User: The target is a heme NO-binding domain-containing protein from Cystobacterineae.

Target sequence: MHGVIFHVLRNHAQALLGPRGWESVQDAAGLPRRVYLAFKDYPDAEVCALVDAMAKLTGRQRHRVLEELGERLGPSLLRTYGVLVEPNWTVLDMVEHMERLSEQVRRDGPRRPPGVVCQRVRRDMVRVSYCSPRKLCGLGIGTIRGLAQHLGQDVVVREHRCMHQGAPTCELEVSQRS

Starting binder: GRDERKREKALALFEDIISIDREELEKLLREDEEALEEAMREYVEGVAEYFGLSEEEFRELARRMREVRRELRQ

A model of the two together, with the target as the first chain:
Amino acid sequence: MHGVIFHVLRNHAQALLGPRGWESVQDAAGLPRRVYLAFKDYPDAEVCALVDAMAKLTGRQRHRVLEELGERLGPSLLRTYGVLVEPNWTVLDMVEHMERLSEQVRRDGPRRPPGVVCQRVRRDMVRVSYCSPRKLCGLGIGTIRGLAQHLGQDVVVREHRCMHQGAPTCELEVSQRS
Amino acid sequence: GRDERKREKALALFEDIISIDREELEKLLREDEEALEEAMREYVEGVAEYFGLSEEEFRELARRMREVRRELRQ
Repeated sequence: MHGVIFHVLRNHAQALLGPRGWESVQDAAGLPRRVYLAFKDYPDAEVCALVDAMAKLTGRQRHRVLEELGERLGPSLLRTYGVLVEPNWTVLDMVEHMERLSEQVRRDGPRRPPGVVCQRVRRDMVRVSYCSPRKLCGLGIGTIRGLAQHLGQDVVVREHRCMHQGAPTCELEVSQRS
Repeated sequence: GRDERKREKALALFEDIISIDREELEKLLREDEEALEEAMREYVEGVAEYFGLSEEEFRELARRMREVRRELRQ
């Protein structure tokens, strides 16, 4: 996972649990109080452990914690990588190019399968296909919604298929309301 | 042209990353200088690779990183 998410996790933990919330979440996750750098990648398992701990400490559902984190992550990614985004892009343009941006930032090497495949299927719709074996779908959904809210765009995200409900992959449909 | 815009975007991204990680980098300077050196090298290499920077542009970015390191001591 990209290191920016850990800064978002810290900020969200502090918002929900107070100034020492981040340390409480790290301790509950059984992780060291590691320094996370925004431009470095970290194991997905660390994100999962921290999310699970946050859900437990706050009494929130795991999927809701992921959506909340995504809603913060969208604007944070835009602030971090805004120089890489064309100034006239809509959220659909950003989602459509997310596969390319994700591949360019990732440093996992060739043994790892592609994380995200995005296809513009209509002027007002992008389809996103991905594998989420750790049930991280809520993070992507929240990220798209957070970008849309931040940019004042009316976007609907609909989960079409979920591999944790029997589908071969997870699929989102992201559409712009006219 | 395009090379100047590419260079400007690379420097801007680099500065944004440093700003975001400022407190973390300061902590590493105090607690784990080897991890700091690794992180700084990864920042320069990552930005250079993403933008396909020339050798001269890479050296410019590396000089800026050394300046950042000195600034962290303050």

How does this design sit on the target?

Advisor: It is a 74-residue minibinder that meets the target with two helices. On the first, L13 rests against target Y81 and V83, I17 against F39, and I20 against T80. Binder D21 lies by target L37 and hydrogen-bonds to the backbone of A38. Binder E24 forms a salt bridge with target R10, while binder K27 and L28 cover target V35. On the second helix, Y43 meets target F39, Y50 and F51 meet target L84, and Y50 hydrogen-bonds to target Q104.

Every structure and binding effect discussed here is computed, not measured.

User: I'm deciding whether to order D21P. Does it bind better or worse than the start?

Advisor: Far worse, by prediction. The variant has no reliable placement on the target, so its contacts can't be read. Proline lacks the side chain that bonds to target A38, and it probably also distorts the first helix in the middle of the binding face.

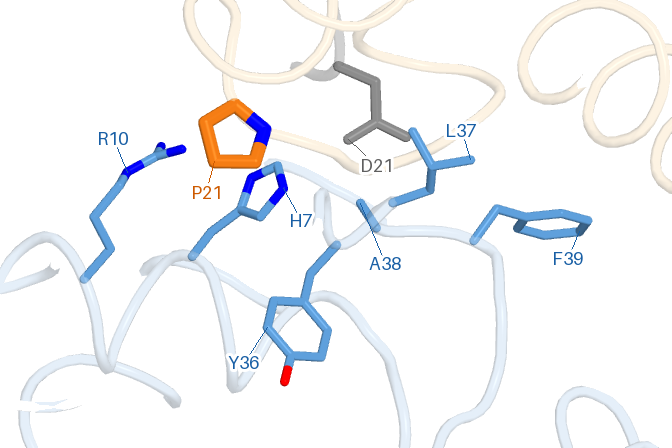
D21P overlaid on the earlier pose near target L37 and A38, with the old side chain gray, the new one orange and target residues blue. These views use one predicted model apiece and draw its polar contacts as dashes; the description keeps to bonds found in a majority of the models.

User: Could A39L cost the binder some of its grip?

Advisor: Yes, the predicted grip loosens. On the second helix, alanine only grazes target L37, whereas leucine presses against L37 and K40. The extra bulk may keep the helix from settling comfortably.

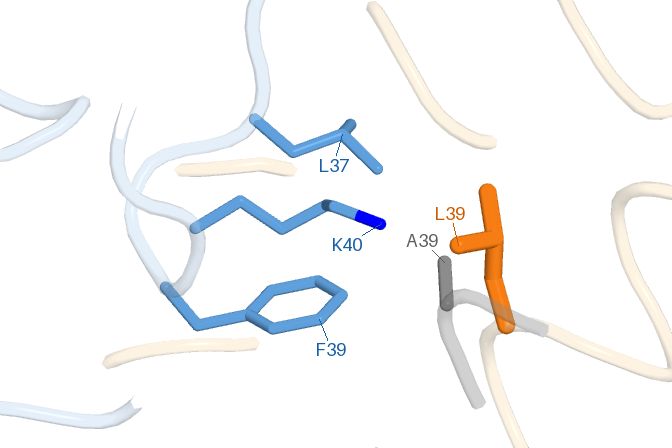
A39L beside target L37, F39 and K40.

User: If we introduce E42D+Y50E, should we expect an improvement?

Advisor: No, expect no meaningful difference. Shortening binder residue 42 ends its faint contact with target F39 and K40. Glutamate at 50 loses the hydrogen bond to target Q104 and only skims L84, suggesting that the tyrosine matters less than its contacts imply.

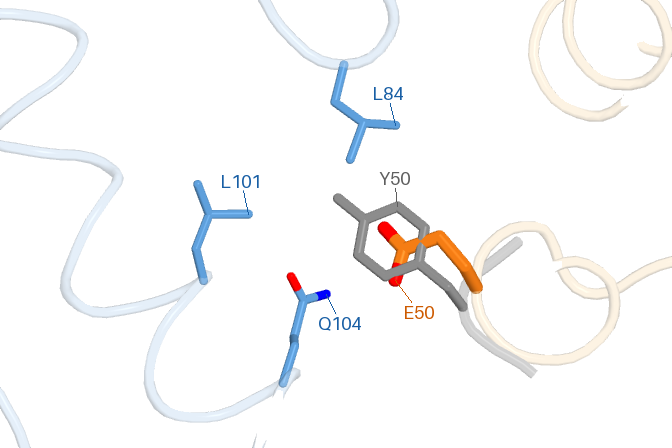
Y50E beside target L84, L101 and Q104.

User: Would I17A+D21P bind better or worse than the start?

Advisor: Much worse; predicted binding drops sharply. No dependable pose emerges. Alanine would offer target F39 less surface than isoleucine does, but proline alone already causes a large decline, so the cost of I17A is unknown.

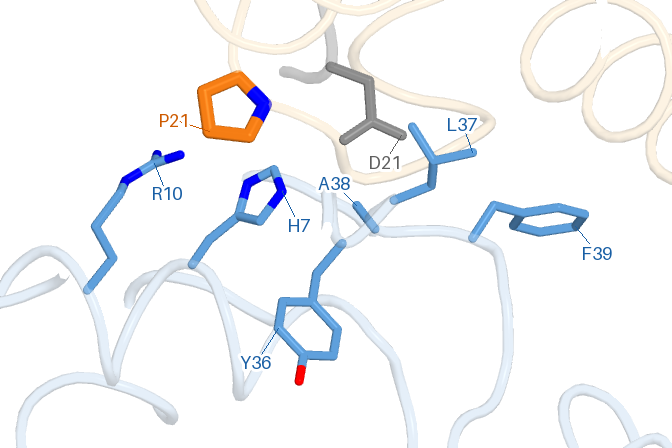
D21P overlaid on the earlier pose near target L37, A38 and F39.

User: Might D16N weaken the hold?

Advisor: No, the modelled hold tightens, making this the best design so far. On the first helix, aspartate only brushes target R79, T80 and V83. Asparagine sits against T80 and hydrogen-bonds to the backbones of R79 and T80. Its amide can donate to backbone carbonyls, which a charged aspartate cannot, and that likely explains the gain. Elsewhere, binder E24 gains a bond to target H7, and binder E42 pairs with target K40. N16 carries forward.

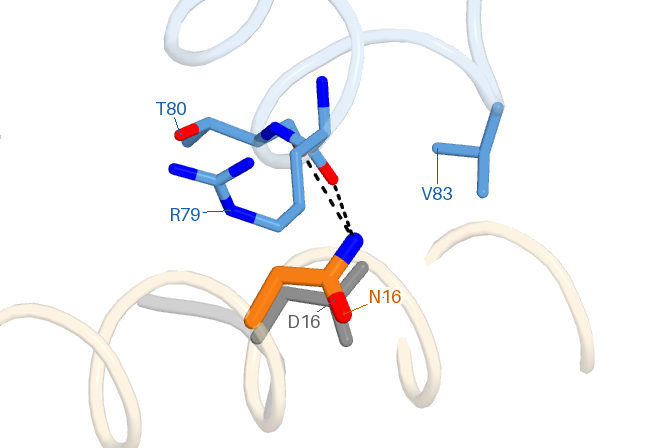
D16N beside target R79, T80 and V83.

User: Should we expect L25N+Y50R to improve on that?

Advisor: No, expect a decline. Binder N25 makes new hydrogen bonds to target H7, R10 and the Y36 backbone. Arginine at 50 leaves target L84 and bonds to the backbones of Q104 and R106. However, the binder shifts, losing its E24 bond to target H7 and its E42 bridge to target K40. That rearrangement may outweigh the new bonds, though neither change can be blamed alone.

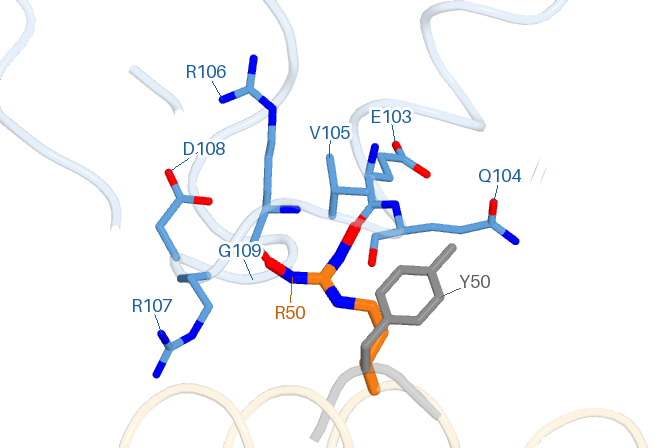
Y50R near target Q104 and R106, with the old binder overlaid on the new pose.

User: Is I20Q a better or worse one to order than the best design so far?

Advisor: Neither; predicted binding is about the same. Isoleucine lies against target H7 and T80, while glutamine reaches A38 and hydrogen-bonds to S76 and T80. Polar bonds seem to replace the nonpolar contact at about equal value. The change is not kept.

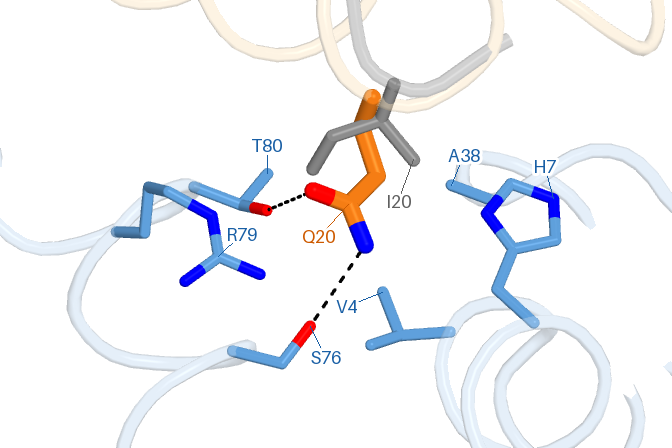
I20Q among target H7, A38, S76 and T80.

User: Could K9Y loosen the grip?

Advisor: Yes, the computed grip weakens. Both lysine and tyrosine at this first-helix position only graze target V83, so the contacts don't explain the loss.

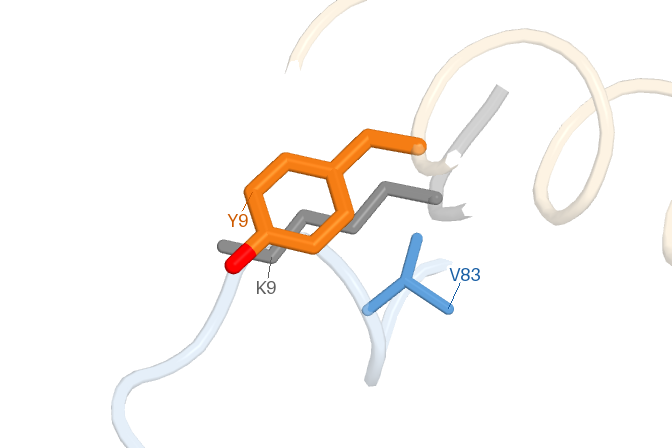
K9Y beside target V83.

User: If we introduce I20E+E49K, should the binder improve?

Advisor: Yes, improvement is expected, and both changes join N16 in the best design so far. Binder E20 leaves target T80, hydrogen-bonds to H7, lies against A38 and forms a salt bridge with R79. Residue 49 has no stable target contact before or after, while binder E42 gains a bridge to target R107. Since the similarly sized glutamine brings no gain at 20, negative charge near R79 is a plausible cause, but no variant separates the two changes.

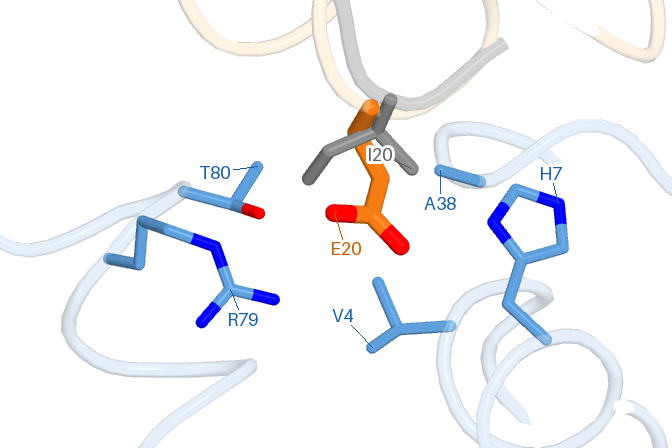
I20E among target H7, A38, R79 and T80.

User: Does E42Q bind better or worse than that design?

Advisor: Neither, according to the prediction. Glutamine gives up the salt bridges to target K40 and R107, keeping only a light touch on F39 and K40. Those bridges may be worth little, as is common when water competes for the charges.

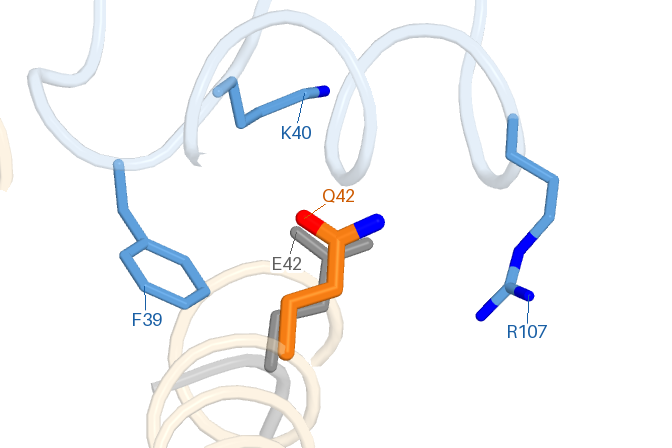
E42Q beside target F39, K40 and R107.

User: Could K27E+F51D cost some grip?

Advisor: Yes, the predicted grip slackens. Binder residue 27 stays against target V35 and gains a salt bridge with R10. But aspartate at 51 loses the phenylalanine's contact with target L84, and binder E42 loses its bridge to target R107. Uncovering the nonpolar L84 may be the cost, though neither change appears alone.

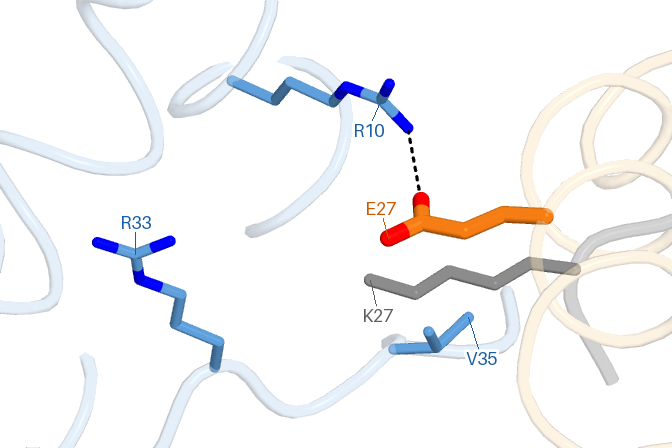
K27E beside target R10, R33 and V35.

User: Should we expect a gain from L28Y?

Advisor: No, expect much the same binding. Tyrosine covers target V35 and L37 just as leucine does, so this loop seems to accept the larger ring without rewarding it.

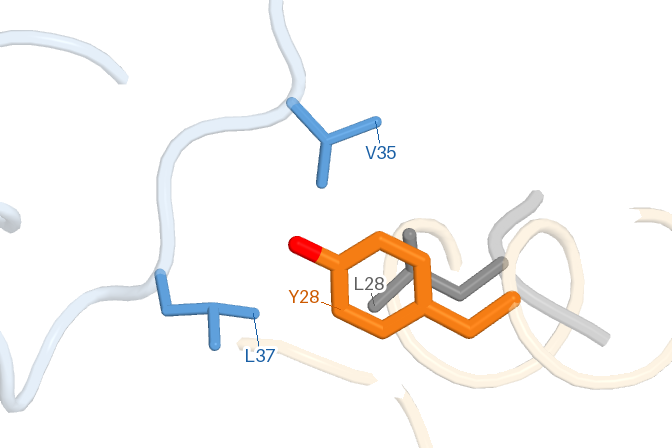
L28Y beside target V35 and L37.

User: I'm considering ordering D21S. Is it better or worse?

Advisor: Neither; computed binding holds about level. Serine gives up the hydrogen bonds to target H7 and the A38 backbone, and binder E20 loses contacts with those residues too. New contacts, including binder E20 against target R79 and binder E23 against target R10, may compensate. Aspartate therefore looks replaceable here, which points to helix distortion as the trouble with proline.

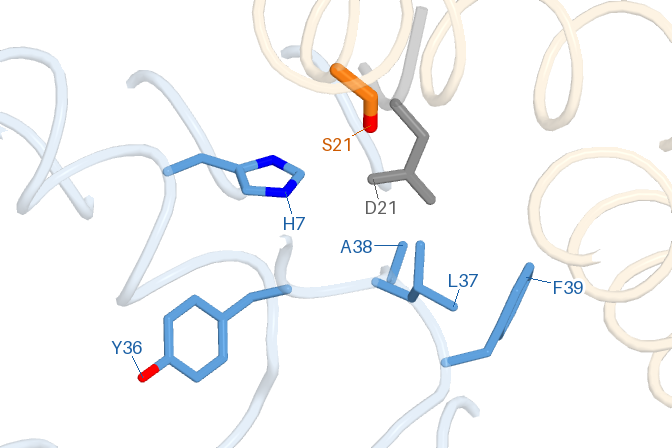
D21S beside target H7, L37 and A38.

User: Might K9W+I17V weaken the hold?

Advisor: Yes, the modelled hold weakens. Tryptophan reaches target L84 and valine still meets F39, but binder L13 loses target V83 and binder E42 loses target R107. Given K9Y, an aromatic ring at 9 may be unwelcome, although the smaller residue at 17 could also contribute.

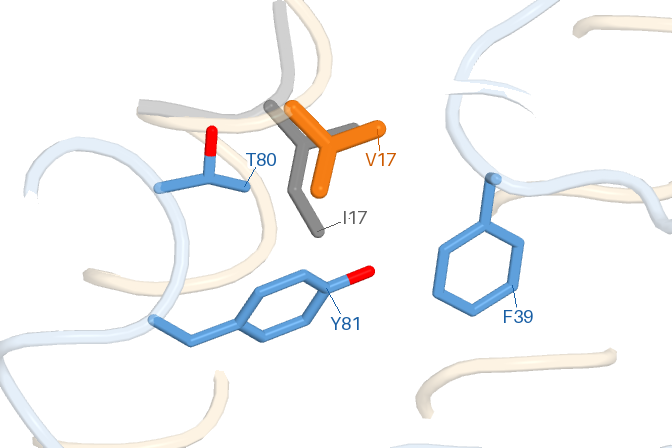
I17V beside target F39, T80 and Y81.

User: With E42G+G46F, should we expect the binder to improve?

Advisor: Yes, a gain is predicted, and both changes enter the best design so far. Glycine at 46 scarcely reaches target R107, whereas phenylalanine nestles among target F39, Y81 and V105. Glycine at 42 surrenders the bridges to target K40 and R107, which E42Q suggests are dispensable. Filling that hydrophobic patch from the second helix is the likely benefit, but the result belongs to the pair.

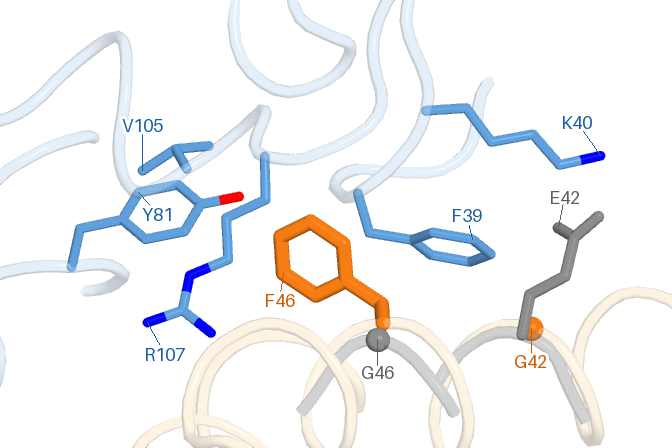
E42G+G46F among target F39, K40, Y81, V105 and R107.

User: Does N16D+D21N bind better or worse than the best design so far?

Advisor: Far worse in the prediction, with no trustworthy pose. Restoring aspartate at 16 removes the amide that bonds to the target backbone at R79 and T80, while D21N alters the group that bonds to target H7 and A38. The starting design docks with D16, and serine is tolerated at 21, so disturbing both sites together may be the problem.

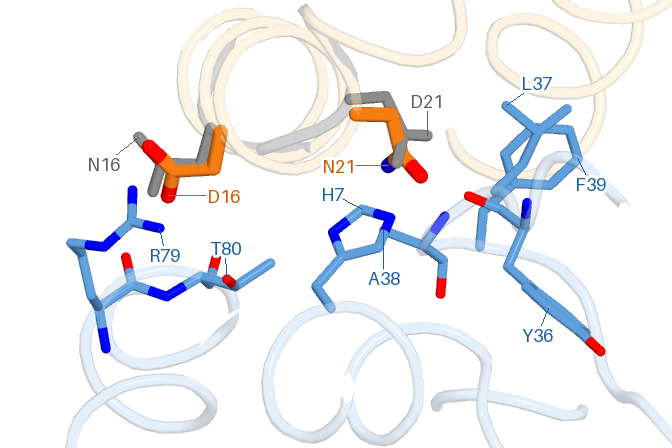
N16D+D21N overlaid on the earlier pose near target H7, A38, R79 and T80.

User: Could L13E+Y43A cost the binder some grip?

Advisor: Yes, the predicted grip loosens greatly. Binder residue 13 moves from target Y81 and L84 to Y81 and V83, and alanine at 43 still meets target F39. Binder N16 loses its bond to target T80, and binder F51 parts from target L84. A charge on this nonpolar surface is probably costly, and removing the ring at 43 may add to the loss.

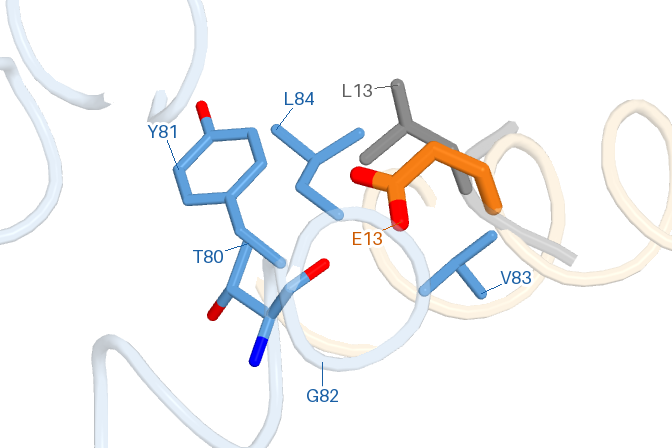
L13E beside target Y81, V83 and L84.

User: If we introduce L13I+Y43V, should we expect an improvement?

Advisor: No, expect little difference. Isoleucine meets target Y81 and V83, and valine keeps the contact with target F39. These are the same partners as in the previous variant, which suggests that what counts is having enough nonpolar bulk against them. The pair is not kept.

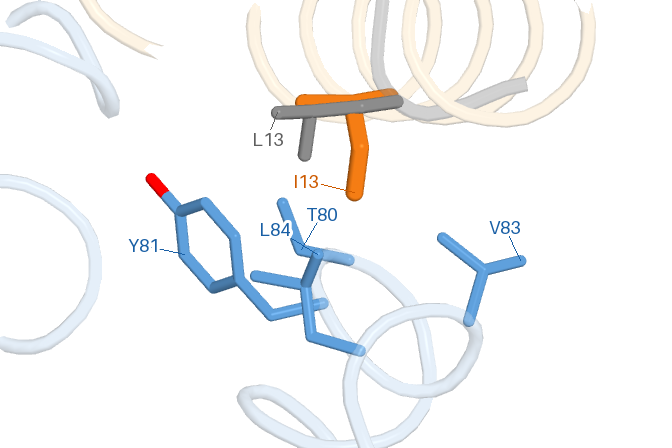
L13I beside target Y81, V83 and L84.

User: Which design is best overall?

Advisor: The one carrying D16N+I20E+E42G+G46F+E49K. It is predicted to bind far better than the start, with a confidently modelled interface.

Final sequence: GRDERKREKALALFENIISEDREELEKLLREDEEALEEAMRGYVEFVAKYFGLSEEEFRELARRMREVRRELRQ

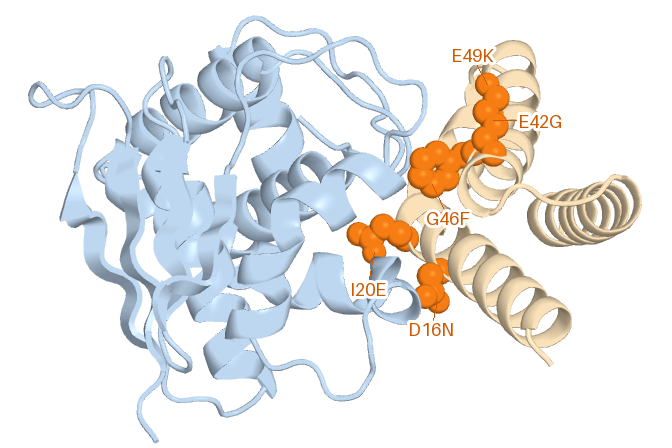
The final complex, with the target pale blue, the binder pale orange and side chains that differ from the start as orange spheres.

User: What does this target want from a binder?

Advisor: The predictions favor nonpolar cover for target F39, Y81, L84 and V105, supplied by binder positions 13, 17, 43, 46 and 51. Phenylalanine at 46, introduced alongside glycine at 42, reaches into that patch. Positions 13 and 43 accept isoleucine and valine together, and position 28, by target V35, takes leucine or tyrosine.

They also favor well-matched polar groups on the first helix. The clearest case is asparagine at 16, facing the target backbone at R79 and T80. Glutamate at 20 appears to suit target H7 and R79, though it shares credit with binder K49, which pairs with target D108 in the final model. Binder D21 and E24 bond to target H7, with serine tolerated at 21, and binder E23 and E24 offer negative charge to target R10.

The predictions argue against proline at 21, leucine at 39 and aromatic rings at 9. Paired changes also warn against acids at 13 or 51, cutting 43 down to alanine, altering 16 and 21 together, and combining N25 with R50. Extra contacts alone do not ensure better predicted binding, so favor side chains that match the local chemistry while preserving the helices and the pose.